Interviewer: The target is a PPOX class F420-dependent oxidoreductase from Actinomycetota, possibly a single domain, and the binder is a nanobody.

Target sequence: MPPTFADIAKSRYVLLTTFTKDGRPKPTPIWAAPDRDRLLVITEEKSWKVKRIRNNPQIMLAACDVRGRPKSDPVEATAAILDKSHTAAVYDAIGKRYGILGRVFNWFSKLRGGMENNVGLELRPAR

Starting nanobody: EVQLVESGGGLVQPGRSLTLSCAASGFTVSNALMGWYRQAPGKQRELVAAILKGSAAYADSVKGRFTISRDNAKNSIYLQMNSLRPEDTALYYCARIKLYSDGRPDYYWGQGTQVTVSS

Predicted starting complex, target first:
Amino acid sequence: MPPTFADIAKSRYVLLTTFTKDGRPKPTPIWAAPDRDRLLVITEEKSWKVKRIRNNPQIMLAACDVRGRPKSDPVEATAAILDKSHTAAVYDAIGKRYGILGRVFNWFSKLRGGMENNVGLELRPAR
Amino acid sequence: EVQLVESGGGLVQPGRSLTLSCAASGFTVSNALMGWYRQAPGKQRELVAAILKGSAAYADSVKGRFTISRDNAKNSIYLQMNSLRPEDTALYYCARIKLYSDGRPDYYWGQGTQVTVSS
């Protein structure tokens, strides 16, 4: 049985695949926190994954290990870049999902200017 | 080359105390995110305490009993474990925790030091 978006959302690490303009896949392992019917991600605003999503919001998601080795077949999904006003809420979702390490991450990231330099992504099932 | 060497483990009775030490080389602990993990038989490795600069965080199961600390001059971190319980029996690992901007961790691990709490 192929995995659902909900199955992927249960994984501690998610392999996010974004695509270049000419369609080449760029997989990146990430933390993703479930929020209702979506996944929330914190990442650098100026990263290549954000640039790719801005150009093409179609993505693939798979469950993976910490190194990005897939544990599931990929599923189609979409990504949106959230307004900067949502960054604090995305950090909060990460902190709740990942327990003590998530709270430590949020604090460490904010000390490095994360509120200014990072942006939230929301990941949703494909239609 | 990053190295972490734990020491101070042993067999202790319930209710007693133990101090673990971790000497670091290849980097300075002063600005690093450092932690103590533990792994009980048949269980996954879990974070019990972390320290960054002047702040520390603890797992709920050890709050009020364990204290993480750092000595920058000795390039070392410590775990003071008070009121030990049989449930604290585990292999304890010192870790340097590297967090990527998207939250994913990477680790440098020590070899581990065994703590056994038994009557």

Where is the site?

Designer: It spans a largely hydrophobic helical stretch of the target, Ile100 to Phe108, and a strand-and-loop patch including Tyr13, Pro29, Ile30, Trp31 and Val66. Numbering runs sequentially along each chain, without an antibody scheme. All structures and binding changes here are computed, not measured.

Interviewer: In the binder's CDR3 loop, Asp102 rests against target Ile30. How does D102T look for binding?

Designer: Unremarkable, with predicted binding about unchanged. Threonine adds contact with target Thr43 and a backbone-to-backbone hydrogen bond with Trp31, without evident benefit. The starting design remains the template, our best so far.

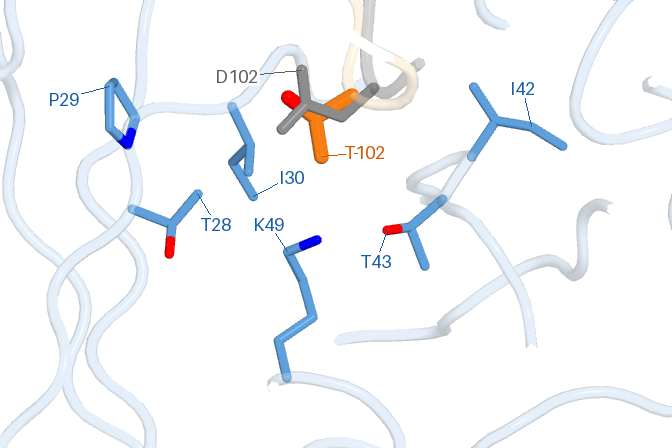
D102T, with the old side chain gray, the new one orange, and target residues including Ile30 and Thr43 blue. Throughout, dashed lines are the polar contacts of just the one model drawn; the discussion ignores those that don't recur across predictions.

Interviewer: Binder Tyr100 grazes target Phe105, Asp102 meets Ile30, and Arg104 lies against Tyr13, Pro29 and Val66. What impact do Y100G, D102T and R104F have together?

Designer: Predicted binding strength increases, making this the template. Binder Phe104 adds target Ile30 and Trp31, while Thr102 reaches Val41 and Thr43 and hydrogen-bonds to Trp31's backbone. An aromatic ring plausibly suits this nonpolar patch, but no substitution can take sole credit.

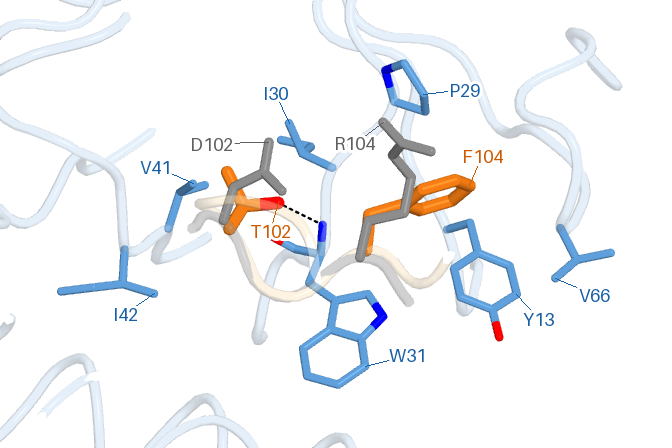
D102T and R104F beside target Tyr13, Ile30 and Trp31.

Interviewer: Binder Pro105 contacts target Trp31 and Leu101. How does P105M compare with the template?

Designer: It falls short in predicted affinity. Methionine keeps Trp31 but loses Leu101, and binder Thr102 loses its hydrogen bond. Proline's rigidity may hold the loop in shape.

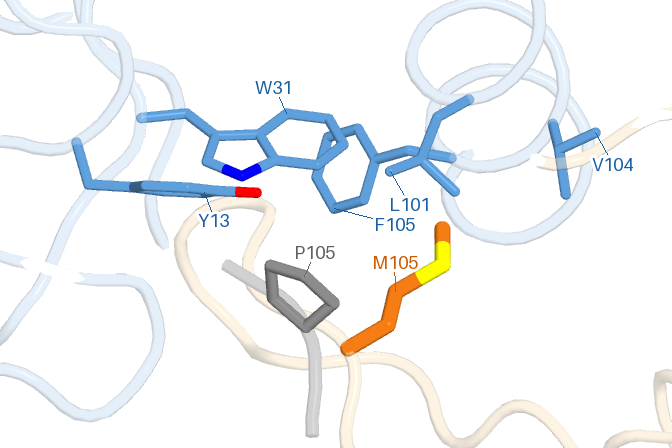
P105M near target Trp31 and Leu101.

Interviewer: Binder Phe104 covers target Tyr13, Pro29, Ile30, Trp31 and Val66. Does F104P improve complementarity?

Designer: No, modelled binding is about the same, so the template stays. Proline gives up Val66, while binder Thr102 rearranges its hydrogen bonding to the backbones of target Pro29 and Trp31, perhaps compensating.

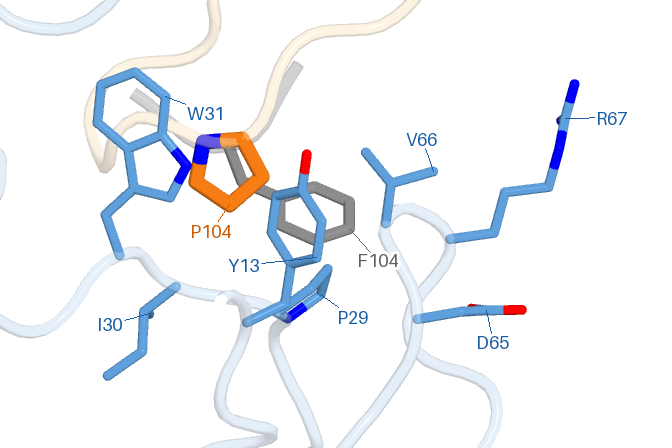
F104P with target Pro29, Trp31 and Val66.

Interviewer: Binder Leu99 touches target Leu101 and Phe105, Gly103 skims Trp31 and Phe105, and Pro105 meets Trp31 and Leu101. Would a variant with L99W, G103I and P105F lose grip?

Designer: Yes, its predicted grip loosens greatly. Tryptophan lies along the target helix and isoleucine reaches the Trp31 patch, but the new phenylalanine finds no steady partner, and binder Thr102 loses its hydrogen bond. The combined bulk may displace the loop.

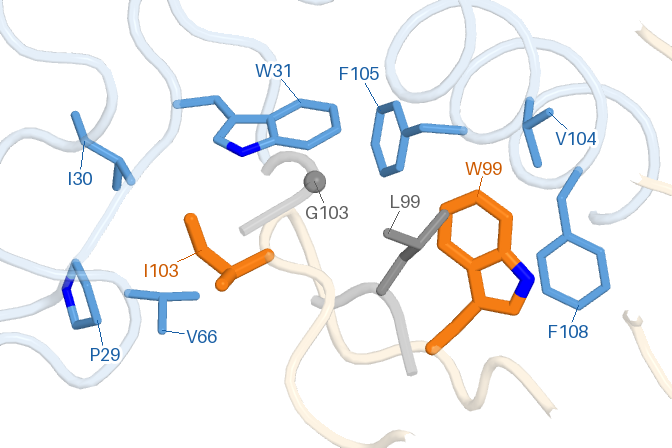
L99W and G103I among target Trp31, Phe105 and Phe108.

Interviewer: Binder Thr102 contacts target Ile30, Val41 and Thr43 and hydrogen-bonds to Trp31's backbone. How does T102V look?

Designer: Very poor; predicted binding deteriorates sharply. The variant cannot be placed reliably, so its contacts are unknown. Valine is similar in shape but lacks the hydroxyl, suggesting that polarity matters here.

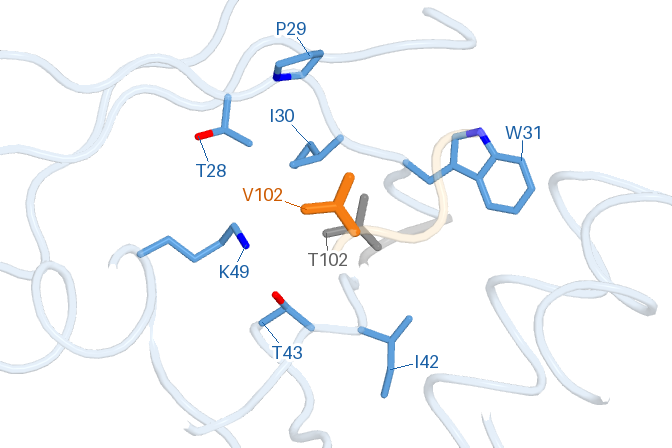
T102V laid onto the template's pose, near target Ile30, Trp31 and Thr43.

Interviewer: In CDR2, binder Ser55 touches target Trp107. What is the impact of S55R?

Designer: Computed binding strength increases, and this becomes the template. Arginine touches the same tryptophan, so the contacts alone don't explain the gain, though a cation–pi interaction is possible.

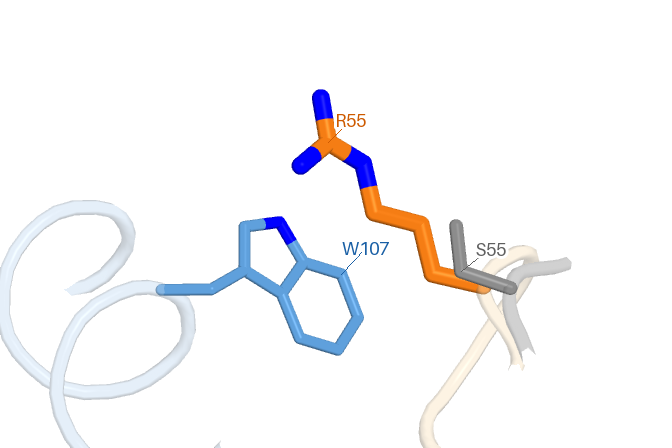
S55R beside target Trp107.

Interviewer: Binder Leu52 sits against target Trp107 and Phe108. How does L52F compare in affinity?

Designer: It is predicted to outperform the template and replaces it. Phenylalanine keeps both partners, and binder Leu99 gains target Phe108. The ring may fit well against these aromatic neighbours.

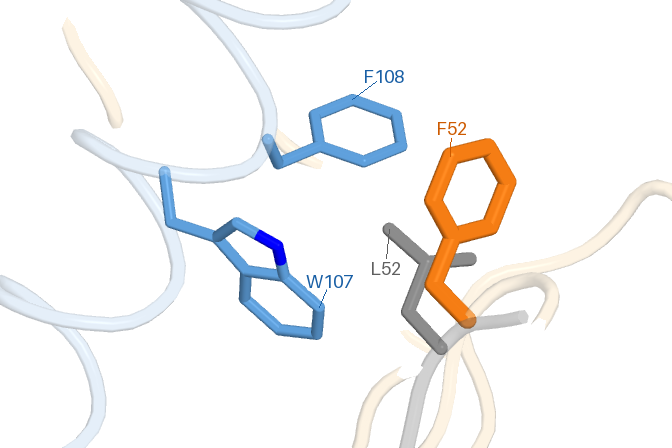
L52F beside target Trp107 and Phe108.

Interviewer: Binder Phe52 now holds that pair, while Ala56 brushes target Trp107 and Ala57 grazes Ile100 and Val104. Do F52L, A56G and A57F improve complementarity?

Designer: Yes, modelled binding improves, giving a new template. Binder Leu52 keeps the pair, Gly56 has no steady contact, Phe57 covers target Val104 and Trp107, and binder Lys53 reaches Phe108. The new ring, perhaps helped by glycine's flexibility, may outweigh the reversal at 52, though the effects aren't separated.

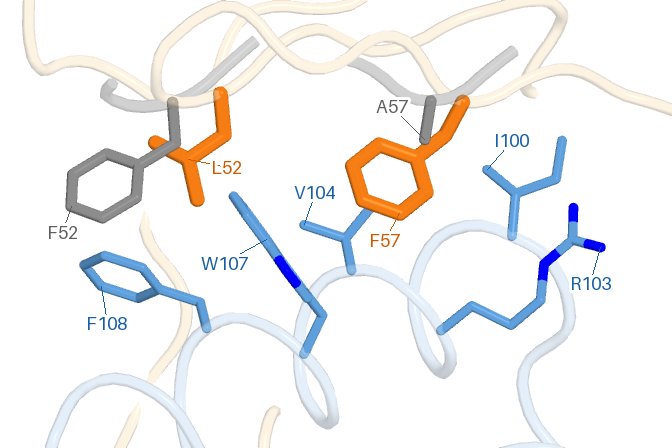
F52L and A57F along target Val104, Trp107 and Phe108.

Interviewer: Binder Ala50 only just reaches target Val104. Would A50F cost grip?

Designer: Yes, a great deal, by prediction. The ring meets target Ile100 and Leu101, but binder Leu47 loses Leu101, Lys53 loses Phe108, and Tyr58 loses a backbone hydrogen bond to target Arg103. It probably crowds its neighbours off the helix.

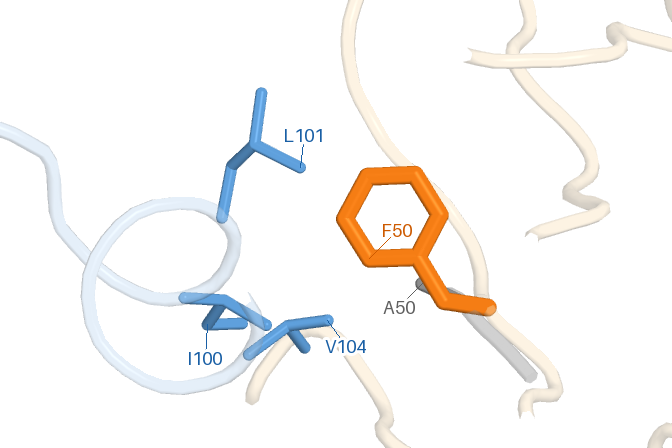
A50F near target Ile100, Leu101 and Val104.

Interviewer: Binder Thr102 bonds to target Trp31, Gly103 skims it, and Phe104 covers the surrounding patch. How do T102V, G103N and F104M look?

Designer: Very poor, with much weaker predicted binding. Valine shifts to target Phe105, asparagine makes only glancing contact, and methionine retains just Tyr13 and Val66. The loop appears to lose its seating, though the blame can't be divided.

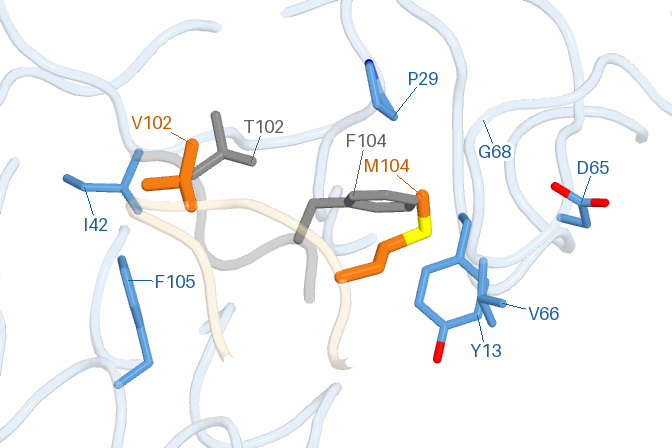
F104M and T102V with target Tyr13, Val66 and Phe105.

Interviewer: Binder Ile97 touches target Leu101, Ser101 meets Glu44 and hydrogen-bonds to Lys49, and Thr102 engages Ile30, Val41 and Trp31. What impact do I97T, S101A and T102I have?

Designer: Predicted binding strength drops steeply. Binder Thr97 and Ala101 have no lasting contacts, and Ile102 merely rests on target Trp31. Losing both hydrogen-bonding hydroxyls probably contributes.

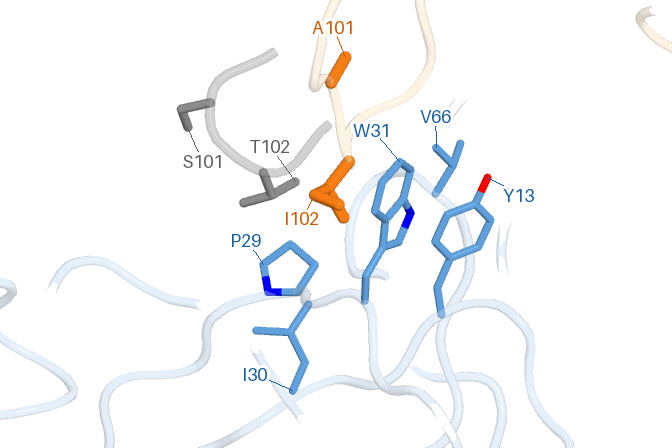
T102I and S101A, with the template laid onto the variant's pose, near target Ile30 and Trp31.

Interviewer: With binder Thr102 still engaging target Ile30, Val41 and Trp31, how does T102A alone compare?

Designer: It falls far short in computed affinity. Alanine retains only Ile30. Like valine and isoleucine, it cannot form a side-chain hydrogen bond, a likely common cause.

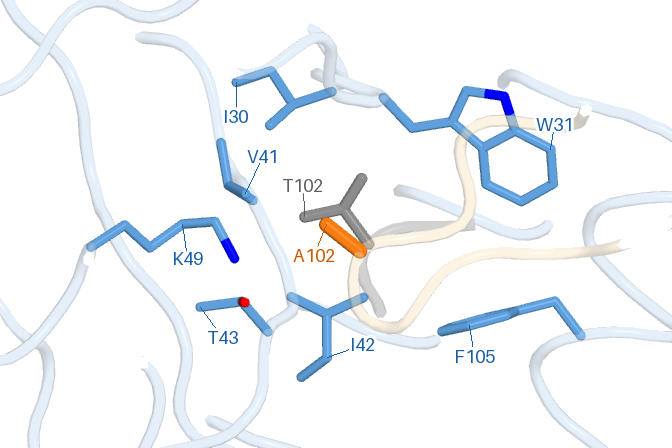
T102A among target Ile30, Trp31 and Val41.

Interviewer: Binder Phe104 spans the target patch that includes Tyr13, Trp31 and Val66. Does F104W improve complementarity?

Designer: No, predicted binding worsens greatly. Tryptophan keeps those partners and adds target Arg67 and Gly68, but binder Ser101 loses its bond to target Lys49. The larger ring may strain the loop despite touching more.

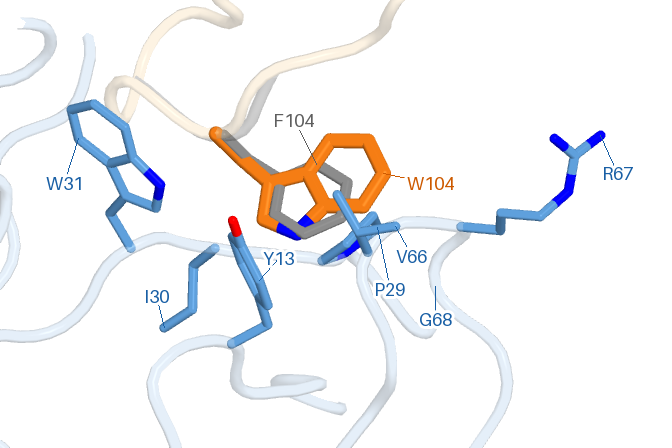
F104W with target Tyr13, Trp31, Val66 and Arg67.

Interviewer: Binder Ser30, in CDR1, has no steady partner, Lys53 touches target Phe108, and Phe104 covers its patch. Would S30R, K53L and F104P loosen the grip?

Designer: Yes, the modelled grip loosens. Arginine finds no partner, leucine adds target Trp107, and proline loses Val66. Binder Ser101 also leaves target Glu44 and Lys49, which may explain the decline. F104P alone is neutral in an earlier template, so the culprit is unclear.

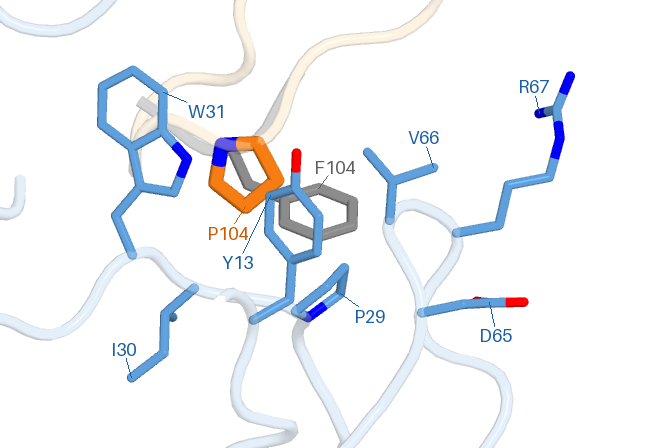
F104P near target Tyr13, Pro29 and Val66.

Interviewer: Binder Ile97 meets target Leu101, Ser101 holds Glu44 and Lys49, and Phe104 lies over the Trp31 patch. How do I97L, S101T and F104G look?

Designer: Very poor; expected binding deteriorates badly. All three new residues merely brush the target, and binder Thr102 loses its hydrogen bond. Removing the ring may leave the loop unsupported, though the other substitutions could contribute.

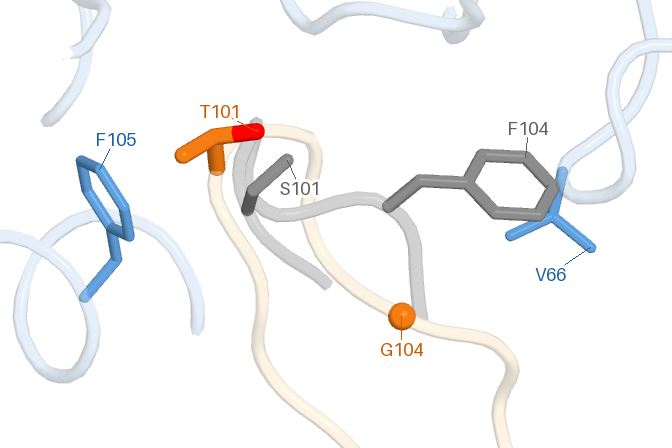
F104G and S101T, with the template laid onto the variant's pose, near target Val66 and Phe105.

Interviewer: Which design is best overall?

Designer: The one carrying S55R, A56G, A57F, Y100G, D102T and R104F. It is predicted to bind far better than the start, with a confidently modelled interface.

Final sequence: EVQLVESGGGLVQPGRSLTLSCAASGFTVSNALMGWYRQAPGKQRELVAAILKGRGFYADSVKGRFTISRDNAKNSIYLQMNSLRPEDTALYYCARIKLGSTGFPDYYWGQGTQVTVSS

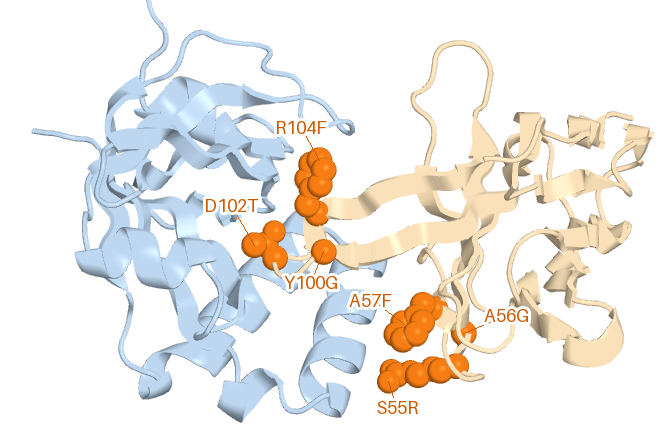
The final complex, with the target pale blue, the binder pale orange and side chains that differ from the start as orange spheres.

Interviewer: What does this target want from a binder?

Designer: Along the target helix, the predictions favor hydrophobic cover from binder Leu33, Leu47, Leu52, Phe57, Ile97 and Leu99, with Arg55 against target Trp107. Phenylalanine at binder position 52 also helps in an earlier template.

At the strand-and-loop patch, they favor small hydrogen-bonding side chains: binder Ser101 for target Lys49, and especially binder Thr102 for the backbone of target Trp31. Binder position 104 suits a moderately sized ring, phenylalanine or possibly proline, and 105 suits proline.

They disfavor nonpolar replacements at binder position 102, tryptophan at 104, methionine at 105 and a bulky ring at 50. Extra contacts tend not to pay when they cost neighbouring residues their hydrogen bonds.